Scientist: An arginine stands out at this site, the only residue contributed by a helix among strands and loops. It belongs to the UPF0102 protein HKN72_15605 from a Gemmatimonadota bacterium.

The target sequence is MSKSPSKPADRTRPDVVPFPPHDLGAWGETTAARRLVSDGWAIVERNLCWGRREIDLVVRRGSLLAFVEVKTRSCAGFGGPEGAVTWKKRREIEAVARAYLARHPGLDLDIRFDVIAIVCDVRRRVLSYVHIEGAWRPDA

The starting minibinder is MDEERIRAIFERLARLLVRGYDPRDPRFRRRVRRLLRQLPPEARREFIRAWAGELGEMGAELMQ

This is the structural model for those sequences.
């Protein structure tokens, strides 16, 4: 009879989950950040939060500021709940971007919303890396 | 098949799926299927597996 309440909020005990999705996501964000730096981008923010909403990366190159969502998938077949870049997700990213820009008035930057899609194998070798520049535009 | 061509098809597919794929639009579905069929079978299966969530019912149909 086991009745030991967990004093520390240790809710991370494994429950036969093949691998945690956030580990793959964090690896994908790091991979994208490295590739972006290699391509001449400066990382301005990582995991920019506003309320419960988040943008994975905010990057700048010259007068261009891009808000980047990183989608990471494994070809090895774990198909857990994956976030698509839906219209709702797009609206959330736009809200975070607006809050960010309001806090930095007077920036004369061109704004863009990008998606980076990464596919890897079980060993985290990159099989596909696609940077979709201007994946959507906010409606007027 | 040329790796560069496979990469180009992957990129075109990813752009379609990210930019607002509508699984109910038969023109959009036909365009996705046409691109997938240009891939070698192994690359096609890899793409479908990686993008199963975005492909929805079409992904299941194409894996039969």

Colleague: That is the target's R90. All structures and outcomes here are computed, and none is measured. Swaps are always in the binder, and the partners I name are the target's.

Scientist: What about R to E at position 37, in helix 2, which has no steady partner?

Colleague: Predicted binding is about the same. The glutamate also stays clear of the target, so the starting design stands.

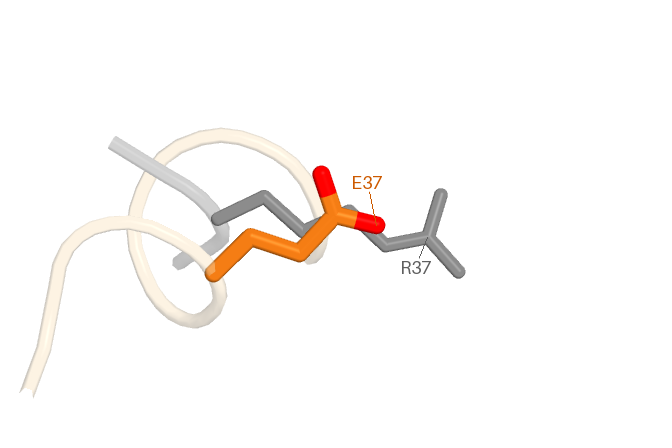
R to E at position 37, with no target residue nearby; close-ups show old side chains gray, new ones orange and the target blue. The close-ups each come from a single predicted structure, whose polar contacts are dashed; a bond that most other predictions lack is treated as absent in the text.

Scientist: And V to A at position 18, in helix 1? The valine meets V115 and I132, and its backbone hydrogen-bonds to R90.

Colleague: That candidate is predicted to bind worse, with no reliable placement. Alanine probably covers too little of this hydrophobic patch.

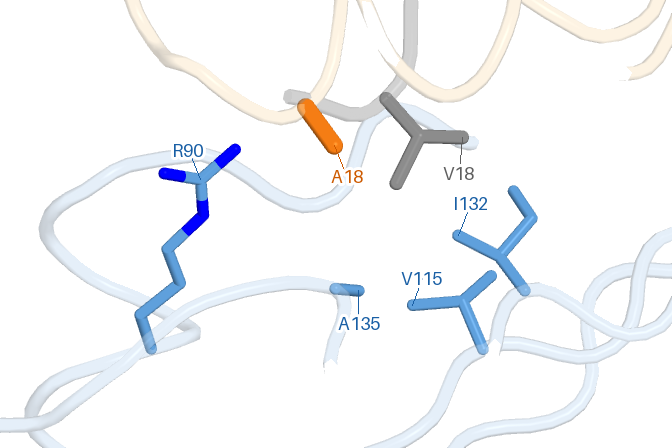
V to A at position 18, beside target R90, V115 and I132.

Scientist: E to L at position 46, in helix 3? The glutamate makes no lasting contact.

Colleague: It is predicted to bind better and becomes the best design so far. Leucine rests against C75, plausibly burying nonpolar surface that the charged side chain leaves unused.

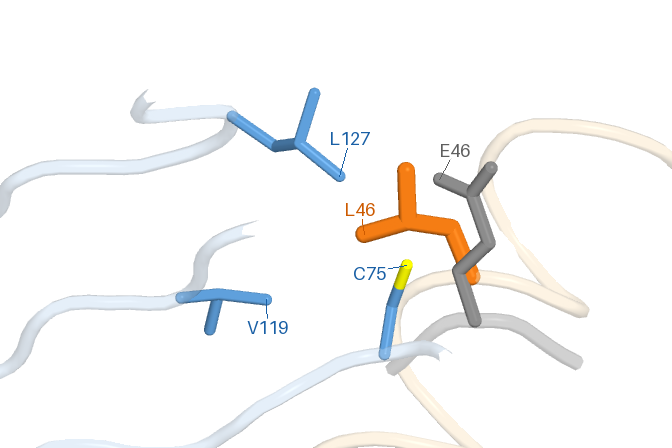
E to L at position 46, near target C75, V119 and L127.

Scientist: R to N at position 19? This loop arginine only grazes R90 and the stretch from I132 to A135.

Colleague: This one is predicted to bind worse, and its placement is uncertain. Such faint contacts hardly explain the loss.

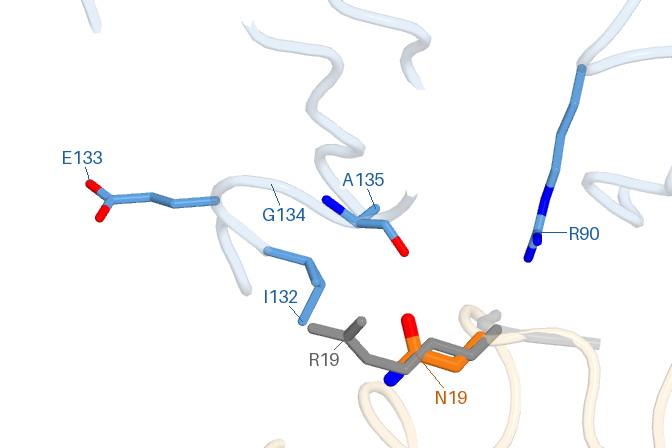
R to N at position 19, near target R90 and I132 through A135.

Scientist: R to G at position 15, where helix 1 brushes H131, I132 and E133?

Colleague: It is predicted to bind far worse, with no dependable pose. Glycine removes those contacts and may also loosen the helix.

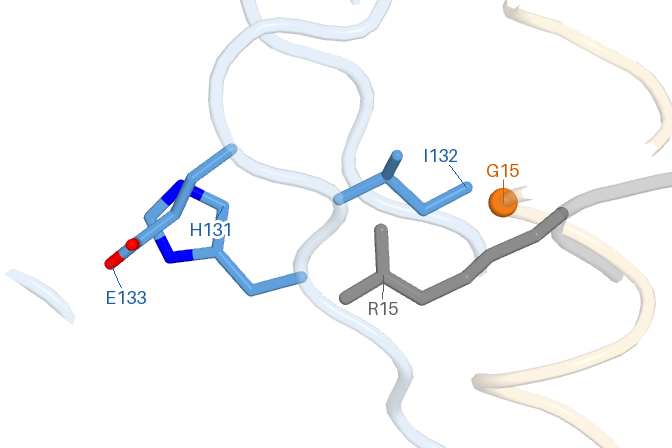
R to G at position 15, beside target H131, I132 and E133.

Scientist: V to L at position 18, replacing the valine against V115, I132 and R90?

Colleague: Predicted binding is essentially unchanged, so valine stays. Leucine touches V85 and V115, and the binder shifts. Its R15 gains a hydrogen bond to the E133 backbone while its E54 loses a salt bridge to R73, so gains and losses may cancel.

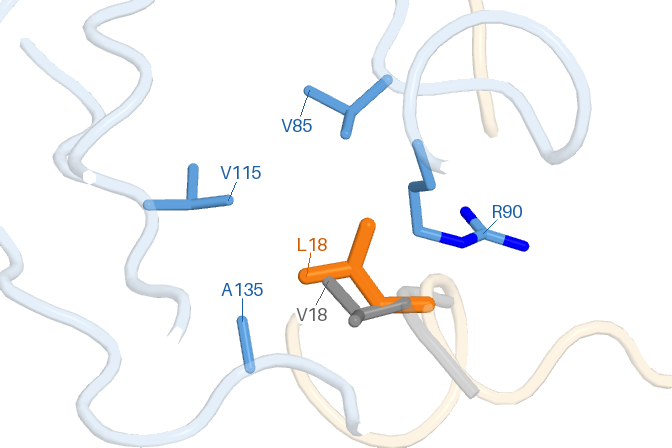
V to L at position 18, among target V85, R90 and V115.

Scientist: A to M at position 14, where helix 1 lies against V130?

Colleague: The methionine version is predicted to bind worse. It reaches A117 and I132 instead, but may be too bulky to let the helix sit close.

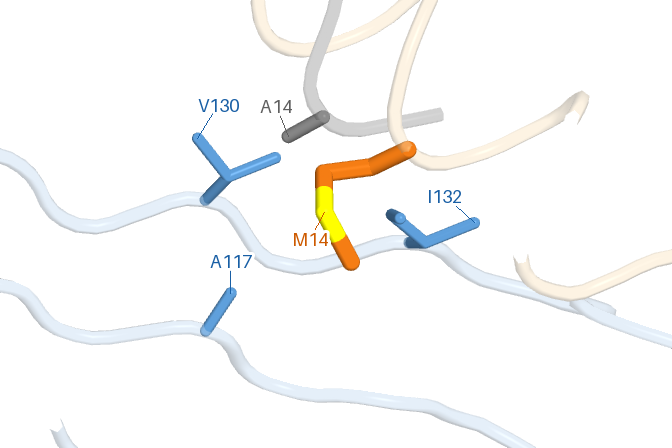
A to M at position 14, near target A117, V130 and I132.

Scientist: E to L at position 54, in helix 3? The glutamate forms a salt bridge with R73.

Colleague: It is predicted to bind worse and finds no convincing pose. Leucine cannot pair with a positive charge, which likely matters here.

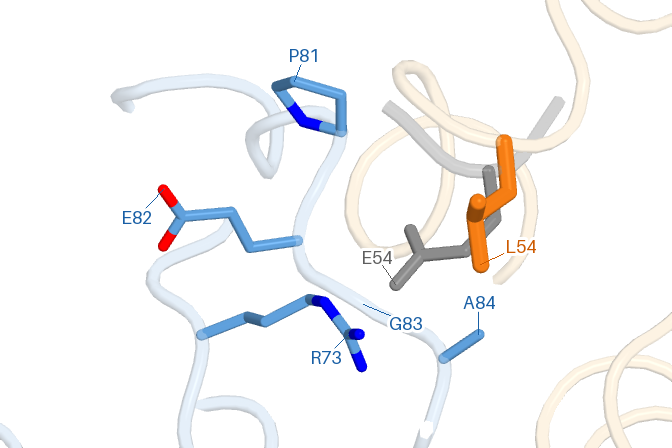
E to L at position 54, near target R73 and P81 through A84.

Scientist: L to F at position 46, where the leucine meets C75?

Colleague: Phenylalanine is predicted to bind worse. It still touches C75, so the contacts give no clear reason, though a rigid ring may fit less well.

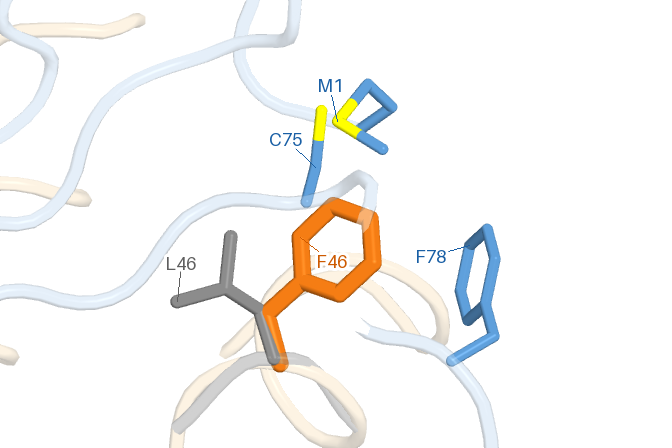
L to F at position 46, near target C75 and F78.

Scientist: Take F to Q at position 10, E to I at position 11, A to Y at position 50 and W to R at position 51 together. The old residues touch S128, V130, V119 and A117, respectively.

Colleague: The combination is predicted to bind far worse, without a credible placement. Losing aromatic packing or crowding the strands could be responsible, but no single swap can be blamed.

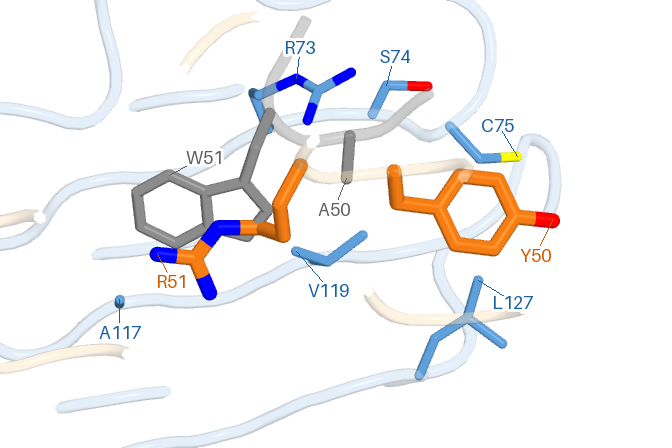
A to Y at position 50 and W to R at position 51, near target R73, A117 and V119.

Scientist: How about V to L at position 18, R to N at position 19, F to S at position 28 and R to E at position 33? The valine meets V115, I132 and R90, the arginine at 19 skims the region around G134, and the helix 2 pair has no steady partners.

Colleague: This candidate is predicted to bind far better and is now the best design so far. The binder shifts, and its L18 nestles against V85, R90 and A135, keeping the backbone bond to R90. Its N19 hydrogen-bonds to the A135 backbone and touches W136. Neither swap helps alone, so they may cooperate, although the helix 2 swaps could contribute despite staying off the target.

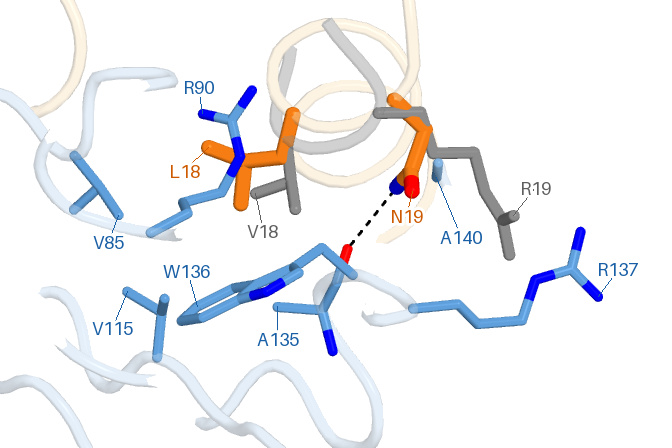
V to L at position 18 and R to N at position 19, near target V85, R90, A135 and W136.

Scientist: Then L to A at position 18, replacing that leucine against V85, R90 and A135?

Colleague: It is predicted to bind far worse. The backbone bond to R90 survives, but the packing goes, the pose moves and the binder's N19 leaves W136. Side-chain bulk apparently holds this arrangement together.

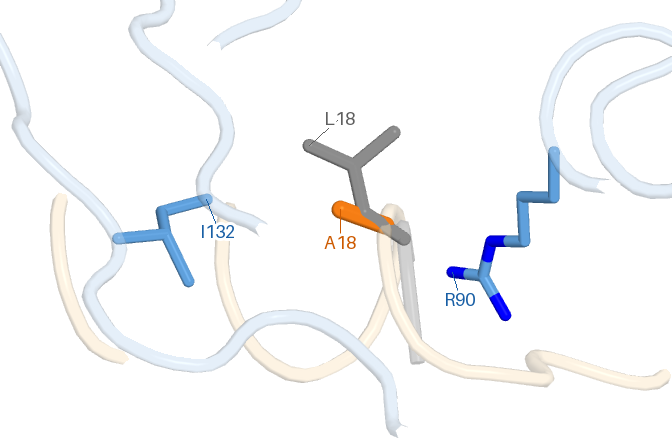
L to A at position 18, beside target R90 and I132.

Scientist: A to D at position 50, whose backbone in helix 3 hydrogen-bonds to K71?

Colleague: With aspartate it is predicted to bind far worse, and no pose is trustworthy. Such a close approach may leave little room for a larger, charged group.

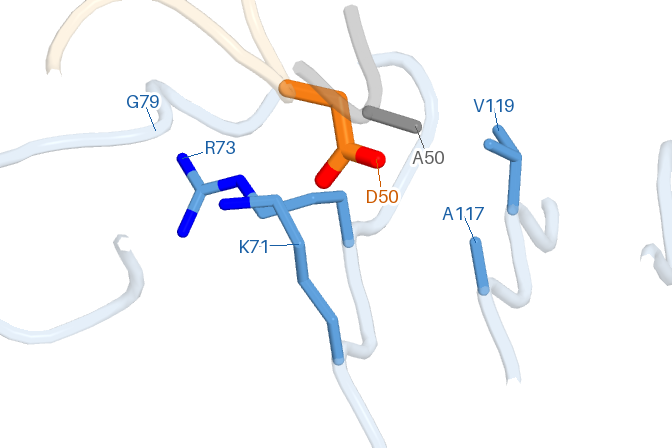
A to D at position 50, near target K71, R73 and V119.

Scientist: L to K at position 18, again where leucine meets V85, R90 and A135?

Colleague: That is predicted to bind far worse, with no settled placement. Lysine would presumably bring positive charge into a nonpolar patch beside R90.

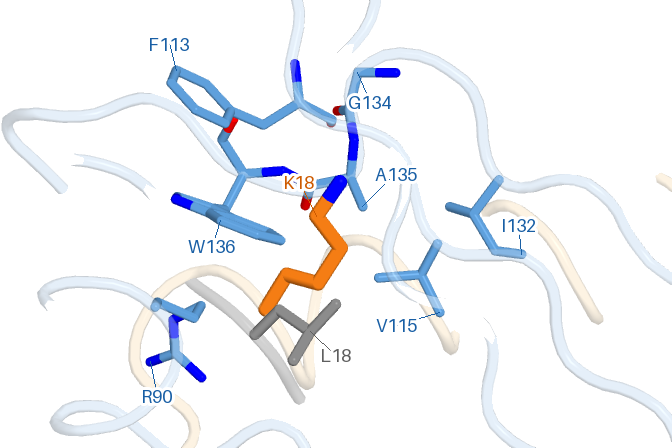
L to K at position 18, near target R90, V115 and W136.

Scientist: R to M at position 15? The arginine now lies along I132 and hydrogen-bonds to the E133 backbone.

Colleague: It too is predicted to bind far worse. Methionine keeps the I132 contact but loses the hydrogen bond, and the binder's N19 lets go of W136. Arginine's polar tip seems important.

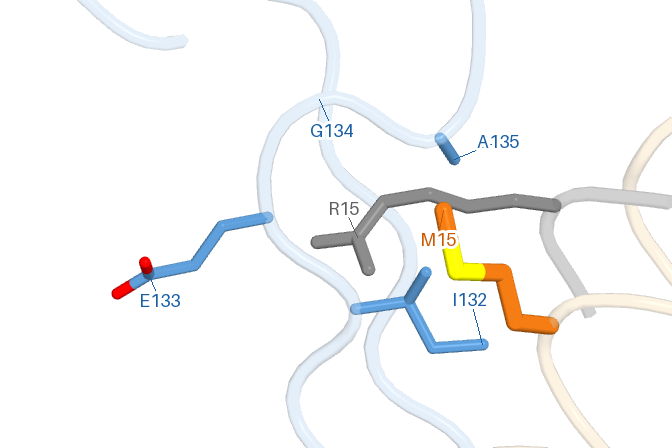
R to M at position 15, beside target I132 and E133.

Scientist: L to V at position 18, putting the original residue where leucine touches V85, R90 and A135?

Colleague: In this setting, valine is predicted to bind far worse. It bonds to R90 through its backbone and touches V115, but the binder's N19 again loses W136. Leucine's extra reach appears to matter once the other swaps are present.

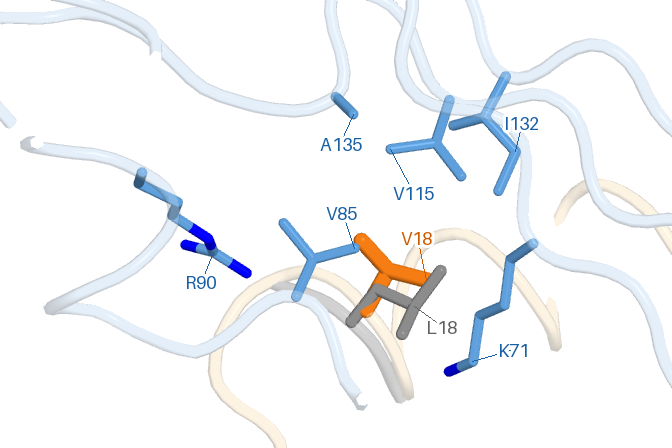
L to V at position 18, among target V85, R90 and V115.

Scientist: E to F at position 54? The glutamate now pairs with K71, touches A84 and hydrogen-bonds to the V85 backbone.

Colleague: The candidate is predicted to bind far worse and cannot be placed reliably. Like leucine, phenylalanine lacks the carboxylate this polar spot seems to need.

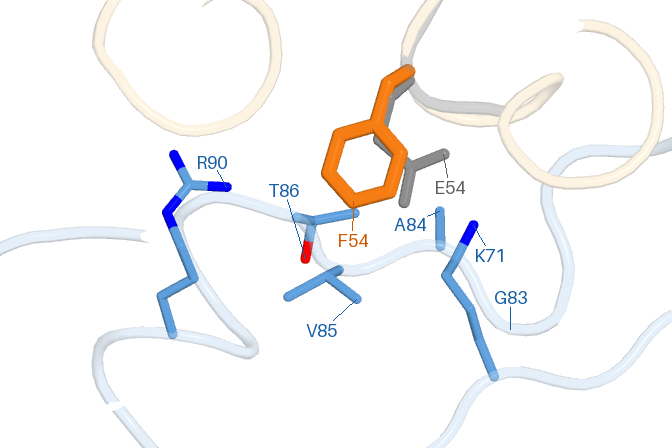
E to F at position 54, near target K71, A84 and V85.

Scientist: E to V at position 11, where helix 1 rests on I132?

Colleague: It is predicted to bind far better, making it the best design so far. Valine keeps that contact, and the binder's N19 gains a hydrogen bond to the R137 backbone. A compact hydrophobic group probably suits isoleucine better than a charge does.

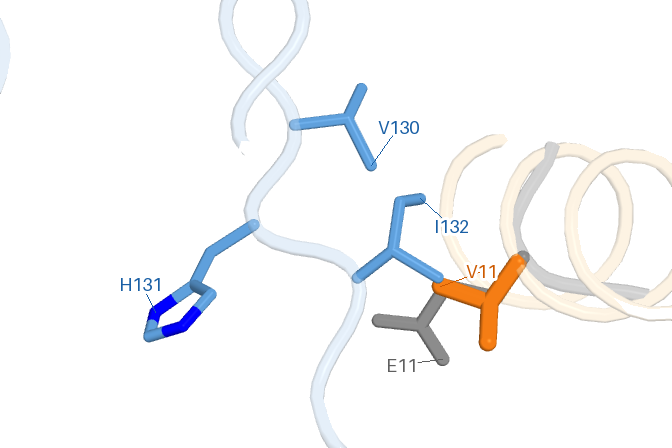
E to V at position 11, beside target V130, H131 and I132.

Scientist: And R to V at position 7, R to N at position 15, L to Y at position 18 and R in place of N at position 19? Position 7 grazes V130, and 15 bonds to E133. The leucine meets V85, R90, A135 and W136, while the asparagine bonds to A135 and R137 and touches W136.

Colleague: Together they are predicted to bind far worse, with no believable pose. Several packing and hydrogen-bonding groups change at once, so their effects cannot be separated.

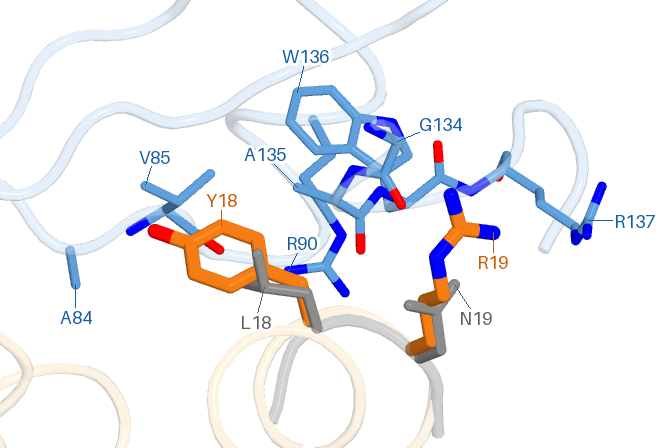
L to Y at position 18 and N to R at position 19, near target R90, A135, W136 and R137.

Scientist: Which design comes out best overall?

Colleague: The one carrying V11, L18, N19, S28, E33 and L46. It is predicted to bind far better than the start, with a confidently modelled interface.

Its sequence is MDEERIRAIFVRLARLLLNGYDPRDPRSRRRVERLLRQLPPEARRLFIRAWAGELGEMGAELMQ

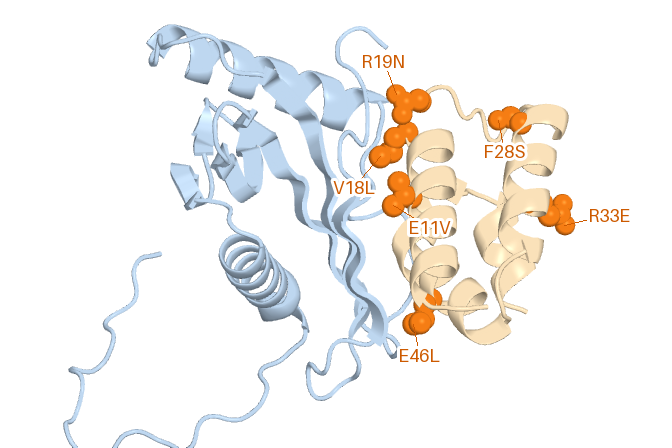
The final complex, with the target pale blue, the binder pale orange and changed side chains as orange spheres.

Scientist: So what does this target want from a binder?

Colleague: In helix 1, the predictions favor small nonpolar residues at 11 and 14 against I132, and arginine at 15 for the E133 backbone. They favor leucine at 18 beside V85 and R90, accompanied by asparagine at 19 for the A135 and R137 backbones.

In helix 3, they favor leucine at 46, which ends up against V119, L127 and S128, with alanine at 50 and glutamate at 54 for K71. The binder's F10, R49 and W51 also carry contacts, though none is varied alone.

They disfavor shrinking or charging position 18, adding bulk at 14 or 46, placing an acid at 50, and stripping the polar groups from 15 or 54.